# Nanobody design against a phage head-tail joining protein

The target is the phage head-tail joining protein from Mangrovihabitans endophyticus.

Target sequence: MRIGAHELRRQLAVWREAKVDDGQGGNTVTLTQVGTVWAKAGQPTAAERLEAMRAGVDLAYVLHMLPDADVRRGDELRGDGEVLRVKATVRPSDPVYLRADCEAEQYQTSDEES

Starting nanobody, numbered sequentially along the chain: QVQLQESGGGLVQAGGSLRLSCAASGNISNAVLVGWYRQAPGKERELVAGIDSDGNLYYADSVKGRFTISRDNAKNTVYLQMNSLKPEDTAVYYCAVLLRLRGSPFLHKAYWGQGTQVTVSS

Folding the sequences together gives this model.
Amino acid sequence: MRIGAHELRRQLAVWREAKVDDGQGGNTVTLTQVGTVWAKAGQPTAAERLEAMRAGVDLAYVLHMLPDADVRRGDELRGDGEVLRVKATVRPSDPVYLRADCEAEQYQTSDEES
Amino acid sequence: QVQLQESGGGLVQAGGSLRLSCAASGNISNAVLVGWYRQAPGKERELVAGIDSDGNLYYADSVKGRFTISRDNAKNTVYLQMNSLKPEDTAVYYCAVLLRLRGSPFLHKAYWGQGTQVTVSS
């Protein structure tokens, strides 16, 4: 399955852990922006959600990007007021896309359902 | 917050049947997913059965034809009927429910029960 550029409507900043010089001969680990990516955002299917729940992951989005996108597990994708954490990436053996399975960061303005 | 409590586990002879129940403290009729998972000693947790919000049913290949998931919204309860039980079905069985968090169409949270032991002897 090919993804056309016109389907990639969501622009997200890619943030990744990096060691940053602390000015004292050591480093701190912080998130830095390493680029941007265009993505097609979709809702996970029931099957995808059931599989992710097996591993303790509550998926919010399945993102599709061009196959050469530099997005990795552990990255944050930021845009449109959302912060998404990449929990897994999938590349098919015919590399026509990159898929990222994402949780959304939970904000403290919502309580759990009761 | 939703609390889930499994019951109906126990020791049973191979070929026997058990019915597991999962009672929820809060309303789960609008759950995105309800399901049963199991974990045997030394193995990773696996999906056993699930129901989505459209009523589609999902089963692990190892249990198809032997296990039936259902729910009763009036009783706020999820069930797993287990027939033709085999020693390899021995595991702790967990009930899980995926709910949409209030105030967001995108955020979901899975709630898990404490588990009930099922032991199938040969």
């Amino acid at each position: 399955m090919r993804i056309g550029a016109h389907e990639l409507r969501r622009q997200l900043a890619v943030w990744r852990e990096a060691k940053v010089d602390d000015g004292q001969g050591g480093n701190t680990v912080t998130l830095t922006q390493v680029g941007t990516v265009w993505a097609k955002a979709g809702q996970p299917t029931a099957a995808e959600r059931l599989e992710a729940m097996r591993a303790g992951v509550d998926l919010a989005y399945v993102l599709h990007m061009l196959p050469d996108a530099d997005v990795r597990r552990g990255d944050e994708l930021r845009g449109d007021g959302e912060v998404l954490r990449v929990k897994a990436t999938v590349r098919p053996s015919d590399p026509v896309y990159l898929r990222a399975d994402c949780e959304a960061e939970q904000y403290q303005t919502s309580d759990e359902e009761s | 917050q939703v609390q889930l409590q499994e019951s109906g586990g126990g020791l049973v002879q191979a070929g026997g049947s058990l019915r597991l129940s999962c009672a929820a403290s809060g309303n789960i009729s609008n759950a995105v997913l309800v399901g049963w998972y199991r974990q045997a000693p030394g193995k990773e947790r696996e999906l056993v059965a699930g129901i989505d919000s459209d009523g589609n049913l999902y089963y692990a290949d190892s249990v198809k034809g032997r296990f039936t998931i259902s729910r009763d919204n009036a009783k706020n309860t999820v069930y797993l009927q287990m027939n033709s039980l085999k020693p390899e079905d021995t595991a702790v069985y967990y009930c899980a429910v995926l709910l949409r968090l209030r105030g967001s169409p995108f955020l979901h949270k899975a709630y898990w029960g404490q588990g009930t032991q099922v032991t199938v002897s040969s």

All structures and outcomes here come from computational prediction and may not reflect real binding.

## 1. Leu98→Lys

The binder's Leu98, in CDR3, packed against the target's helical residues Arg49 and Met53. Predicted scoring placed Leu98→Lys far below the parent sequence, here the starting design. No reliable binding arrangement emerged, probably because lysine put a positive charge beside an arginine and a nonpolar methionine.

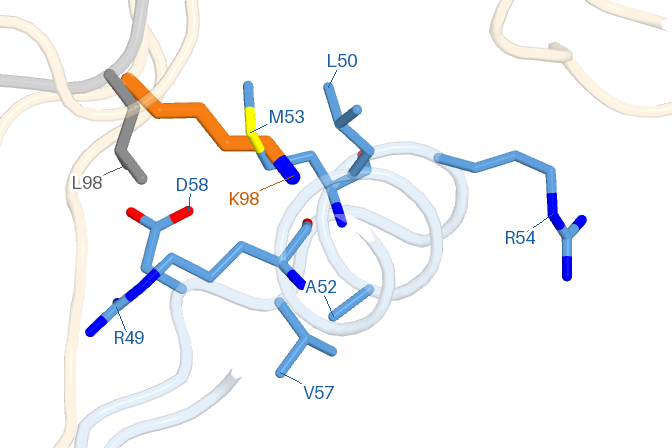
Leu98→Lys overlaid on the parent's pose near target Arg49 and Met53, with the old side chain gray, the new one orange and target residues blue. The close-ups each come from a single predicted structure, whose polar contacts are dashed; the discussion ignores those that don't recur across predictions.

## 2. Val32→Tyr/Asp52→Val/Arg100→Asn

In CDR1, Val32 grazed target Arg49; in CDR2, Asp52 rested on Ala46; and in CDR3, Arg100 brushed Glu113. According to the prediction, this candidate bound far worse than the parent. Its placement was uncertain, and crowding by tyrosine could not be separated from the removal of two charges.

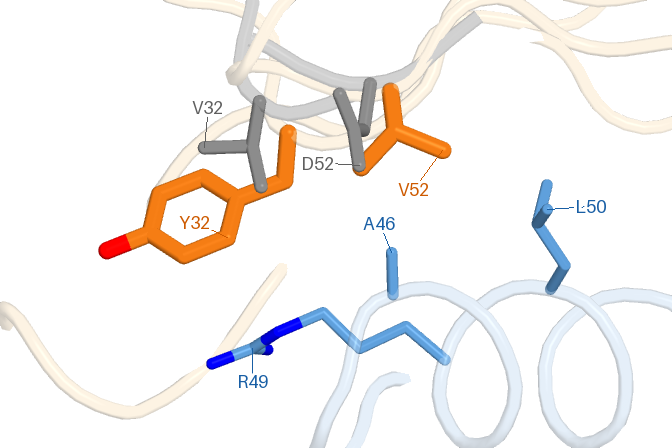
Val32→Tyr/Asp52→Val overlaid on the parent's pose near target Ala46, Arg49 and Leu50.

## 3. Leu101→Tyr

Leu101, in CDR3, lightly touched Asp111 and Glu112 near the target's C-terminus. The modelled interaction suffered badly with tyrosine. The ring only skimmed that stretch, while binder Leu98, Leu107 and Ala110 lost their packing on target Arg49, Ala104 and Met53, respectively. The mutation may have shifted the whole loop.

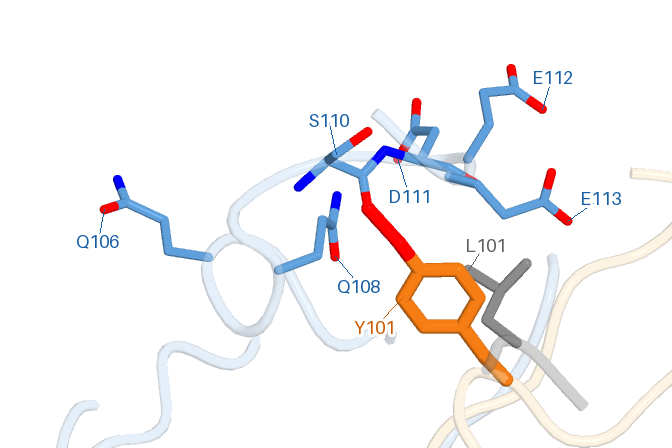
Leu101→Tyr beside target Gln108, Ser110, Asp111 and Glu112.

## 4. Leu99→Ser/Phe106→Lys/Leu107→Trp

Within CDR3, Leu99 grazed target Glu113, Phe106 lay against Tyr61, and Leu107 against Ala104. Computed scoring put this candidate well below the parent. Ser99 still grazed Glu113 and Trp107 packed on target Ala104 and Tyr107, but Lys106 only brushed Gln43 and Tyr61. Binder Ala110 lost both its Met53 contact and its backbone hydrogen bond to target Asp58, suggesting that the mutations together disturbed the loop.

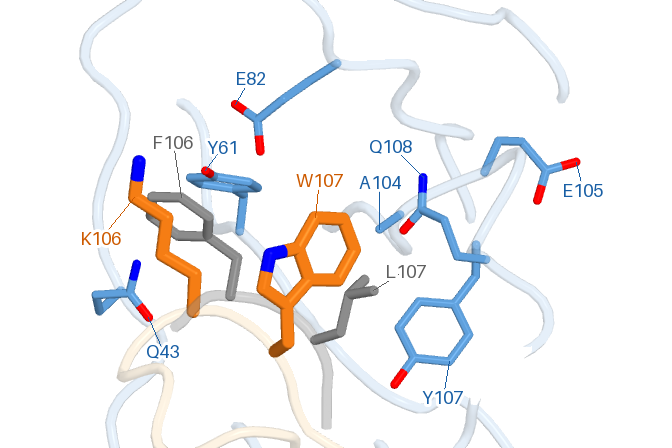
Phe106→Lys/Leu107→Trp near target Tyr61, Ala104 and Tyr107.

## 5. Leu101→Val

This mutation shortened the CDR3 leucine that skimmed target Asp111 and Glu112. The variant was predicted to bind worse than the parent. Valine made no lasting contact, and binder Ala110 again left target Met53. Since both larger and smaller replacements fared poorly, leucine may have supported the loop's shape, which its faint contacts would not reveal.

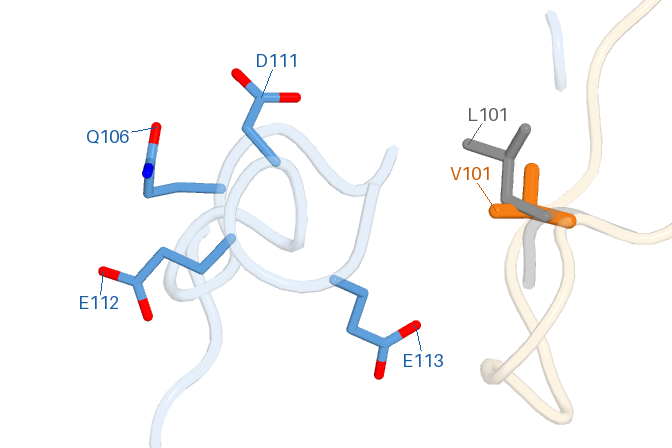
Leu101→Val near target Asp111 and Glu112.

## 6. Ala110→Ser

The binder's Ala110, late in CDR3, packed on target Met53 and hydrogen-bonded through its backbone to Asp58, a loop residue. The predicted interaction benefited from serine, and this candidate became the parent sequence. Ser110 kept the backbone bond and added a side-chain hydrogen bond to Asp58. A small hydroxyl suits an aspartate partner, and apparently outweighed the lost Met53 packing.

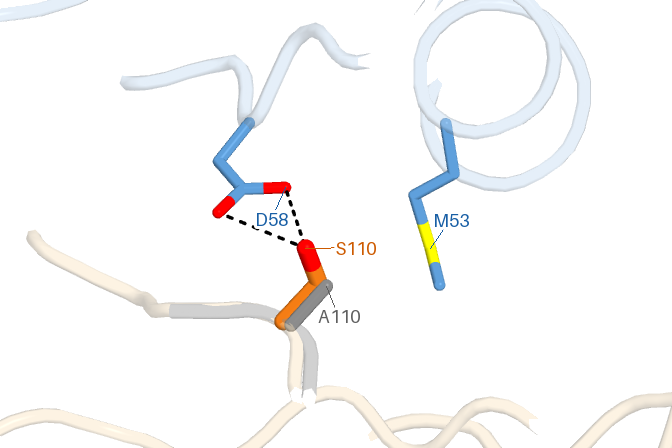
Ala110→Ser beside target Met53 and Asp58.

## 7. Leu33→Phe/Asp52→Met/Ala96→Val

Leu33, in CDR1, sat against target Ala46, Arg49 and Leu50; Asp52 contacted Ala46; and Ala96, in CDR3, just reached Met53. Scoring of the model placed this candidate far below the parent. It found no dependable position on the target. All three side chains grew, so crowding was plausible, though none could be singled out.

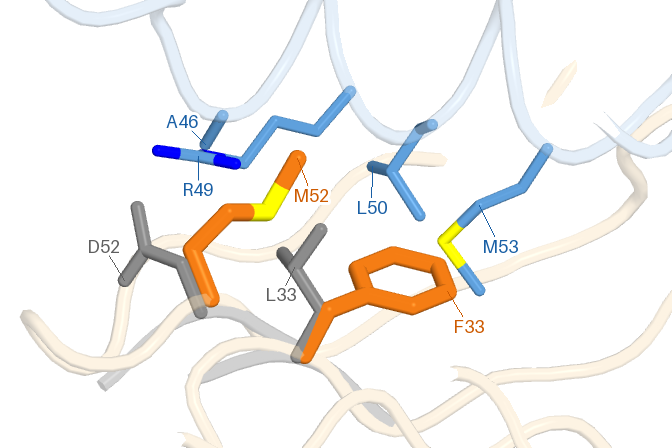
Leu33→Phe/Asp52→Met overlaid on the parent's pose near target Ala46, Arg49 and Leu50.

## 8. Tyr58→His

The binder's Tyr58, in CDR2, covered target Ala46 and Leu50. According to the prediction, the histidine variant bound about as well as the parent, which was retained. The smaller ring kept Leu50 but lost Ala46, suggesting that the latter contact mattered little here.

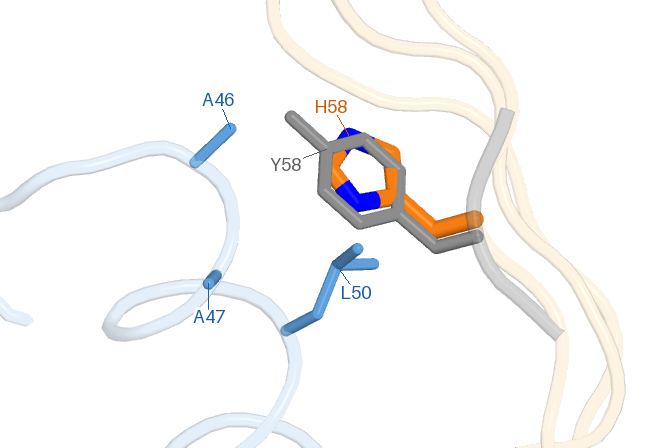
Tyr58→His beside target Ala46, Ala47 and Leu50.

## 9. Phe106→Tyr

Phe106 rested on Tyr61, in a target strand. The computed interaction was essentially unaffected by tyrosine, so the parent stayed. Tyr106 packed on target Gln43 as well as Tyr61, and binder Leu99 settled against Glu113, but these extra contacts brought no clear gain.

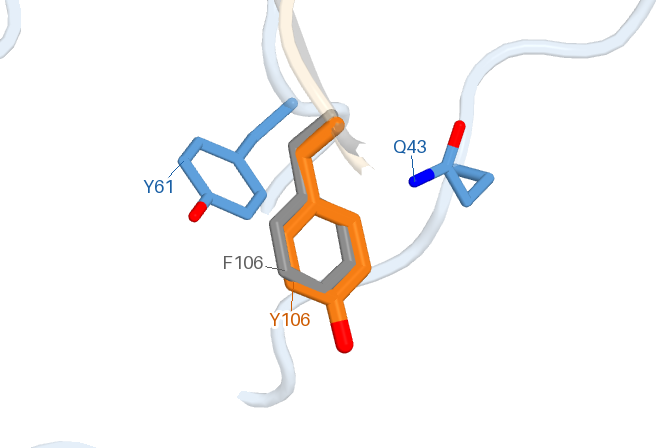
Phe106→Tyr beside target Gln43 and Tyr61.

## 10. Leu33→Val/Phe106→Tyr/His108→Phe

Leu33 contacted target Ala46, Arg49 and Leu50, and Phe106 contacted Tyr61. His108, also in CDR3, packed on and hydrogen-bonded to Arg49. Predicted scoring placed this candidate above the parent, and all three mutations were carried forward.

Val33 kept Ala46 and Leu50, while binder Val32 now packed on Arg49. Phe108 gave up the hydrogen bond but lay against Arg49 and Ala60, and Tyr106 spanned Tyr61, Glu82 and Ala104. Aromatic rings pack well against arginine, and valine may have eased the fit. Tyr106 alone had been neutral, pointing toward the other two mutations or the combination.

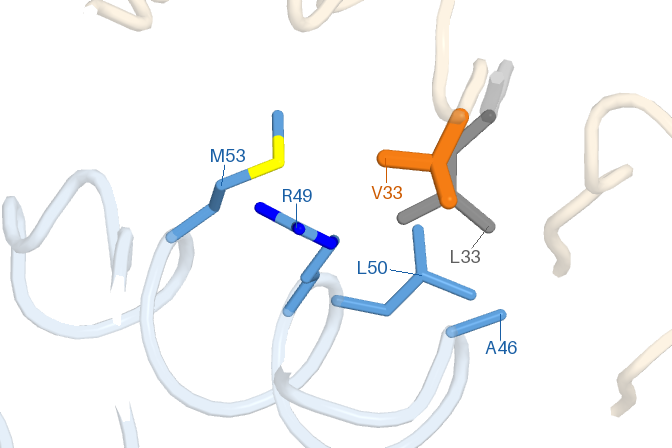
Leu33→Val beside target Ala46, Arg49 and Leu50.

## 11. Tyr58→Phe/Phe108→Glu/Ser110→Asp

Binder Tyr58 covered target Ala46 and Leu50, Phe108 met Arg49 and Ala60, and Ser110 bonded to Asp58. This variant was predicted to bind much worse than the parent. No trustworthy pose resulted. Asp110 could have repelled target Asp58, and Glu108 removed an aromatic surface, but neither was tested alone.

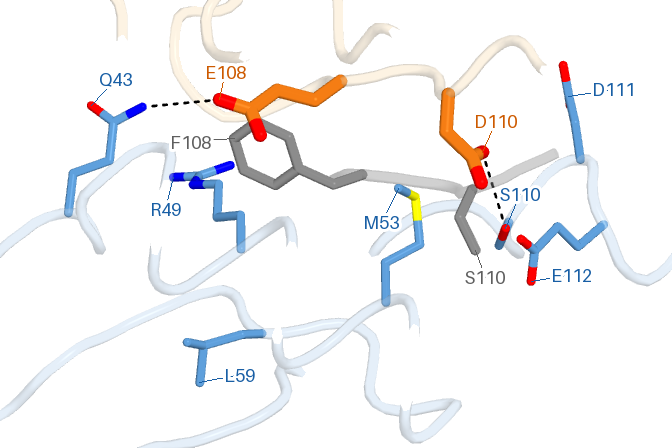
Phe108→Glu/Ser110→Asp with target residues including Arg49, Met53 and Leu59.

## 12. Gly50→Thr/Leu98→Gly/Tyr106→Gln

Gly50, in CDR2, grazed target Leu50. Binder Leu98 packed on Arg49, Met53 and Asp58, and Tyr106 on Tyr61, Glu82 and Ala104. The modelled interaction suffered severely, leaving no well-defined complex. Removing Leu98's side chain may have opened a cavity, and threonine may have crowded Leu50, although the individual effects remained unresolved.

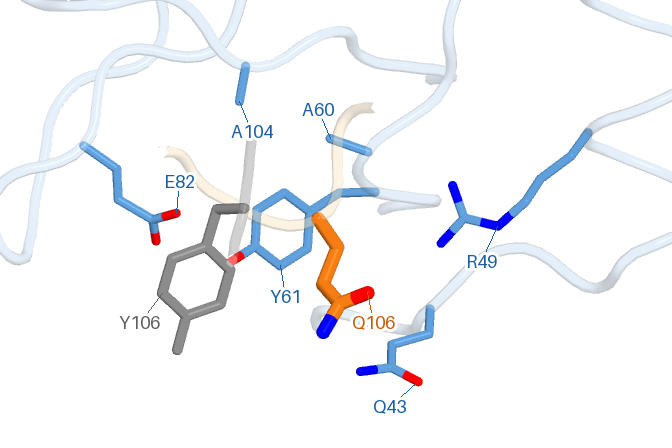
Tyr106→Gln overlaid on the parent's pose near target Tyr61, Glu82 and Ala104.

## 13. Leu107→Ser

The binder's Leu107 lay on Ala104, in a target strand. Computed scoring put Leu107→Ser roughly level with the parent, and it was not kept. Serine only brushed target Ala104, Glu105 and Gln106, while binder Leu101 gained packing on Gln106. That may have compensated, or Leu107 may have contributed little.

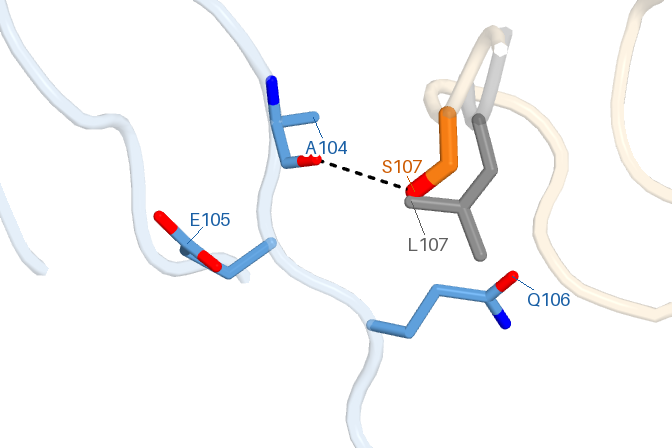
Leu107→Ser beside target Ala104, Glu105 and Gln106.

## 14. Tyr106→Phe

This reversion removed the hydroxyl from the ring contacting target Tyr61, Glu82 and Ala104. According to the prediction, it bound much like the parent, which remained in place. Phenylalanine held Tyr61 and Glu82, so both the hydroxyl and this ring's Ala104 contact appeared dispensable.

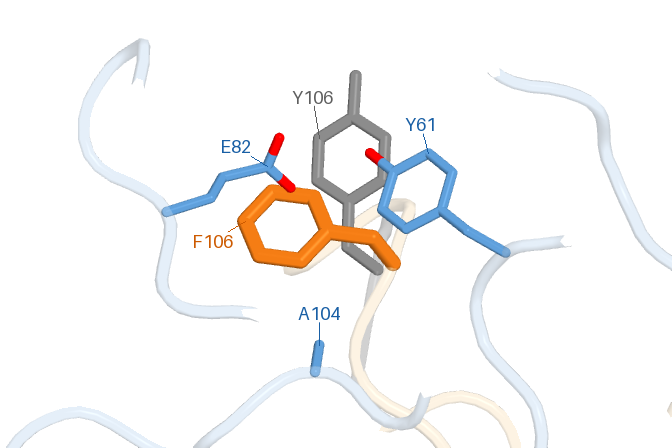
Tyr106→Phe beside target Tyr61, Glu82 and Ala104.

## 15. Gly35→Phe

Gly35, in CDR1, lay just within reach of target Leu50. The predicted interaction suffered greatly with phenylalanine. The binder could no longer be placed reliably, probably because the ring filled space that the target's helical surface needed.

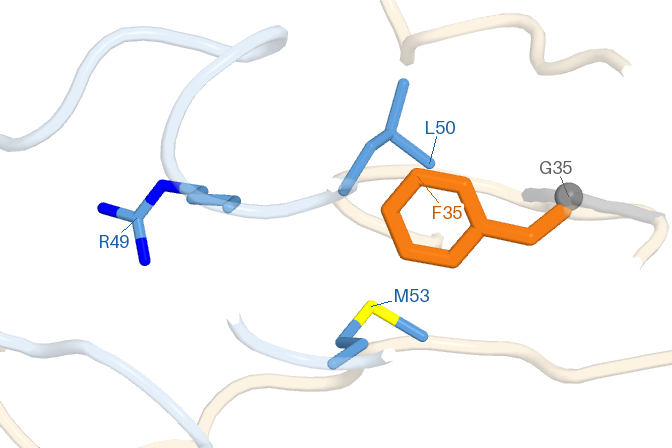
Gly35→Phe overlaid on the parent's pose near target Arg49, Leu50 and Met53.

## 16. Tyr106→Arg

Tyr106 spanned target Tyr61, Glu82 and Ala104. Scoring of the predicted complex placed Tyr106→Arg about level with the parent, which was kept. Arginine packed on Tyr61 and Glu82 and hydrogen-bonded to Tyr61. Its flat guanidinium group seemed able to stand in for a ring.

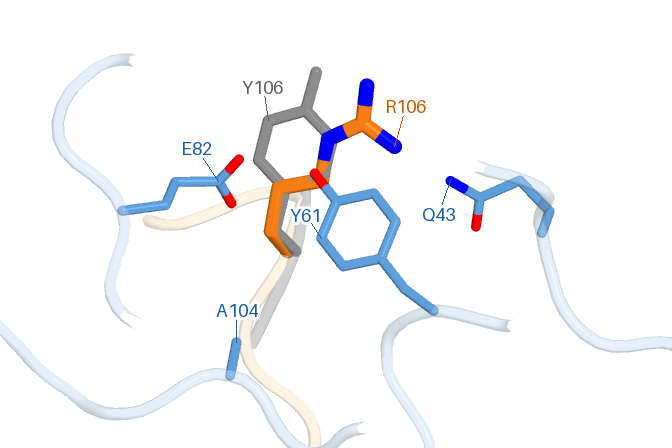
Tyr106→Arg beside target Gln43, Tyr61, Glu82 and Ala104.

## The final design and the target's preferences

The best design was candidate 10, carrying Leu33→Val/Phe106→Tyr/His108→Phe/Ala110→Ser. It had a confidently modelled interface and was predicted to bind far better than the starting nanobody.

Final sequence: QVQLQESGGGLVQAGGSLRLSCAASGNISNAVVVGWYRQAPGKERELVAGIDSDGNLYYADSVKGRFTISRDNAKNTVYLQMNSLKPEDTAVYYCAVLLRLRGSPYLFKSYWGQGTQVTVSS

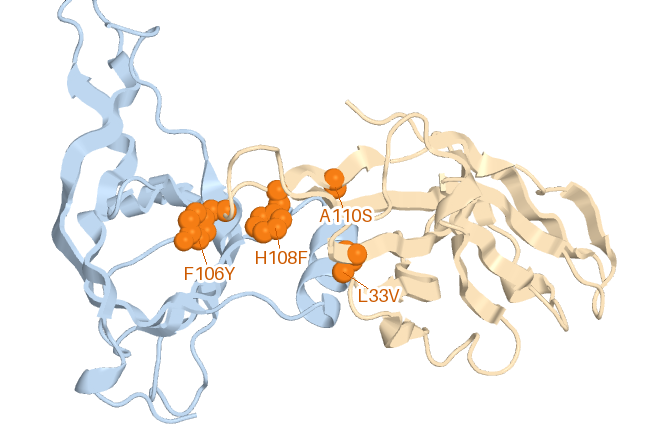
The whole final complex, with the target pale blue, the binder pale orange and side chains that differ from the start as orange spheres.

The predictions favored close, largely nonpolar packing around the target's helical Ala46, Arg49, Leu50 and Met53, supplied by binder Val32, Val33, Leu98 and Phe108, with tyrosine or histidine at 58. Framework residues also took part, though none of these was varied: Leu47 and Trp112 covered target Leu50 and Met53, Tyr37 hydrogen-bonded to the Leu50 backbone, and Glu44 formed a salt bridge with Arg54.

Beyond that patch, the predictions favored a small hydrogen-bond donor, serine, at binder position 110 facing target Asp58. Against target Tyr61, position 106 accepted phenylalanine, tyrosine or arginine, while 107 tolerated leucine or serine.

They disfavored lysine at binder position 98, a bulky ring at 35, and tyrosine or valine in place of Leu101. Extra bulk at 33 and acidic residues at 108 and 110 were also suspect, but were tested only alongside other mutations.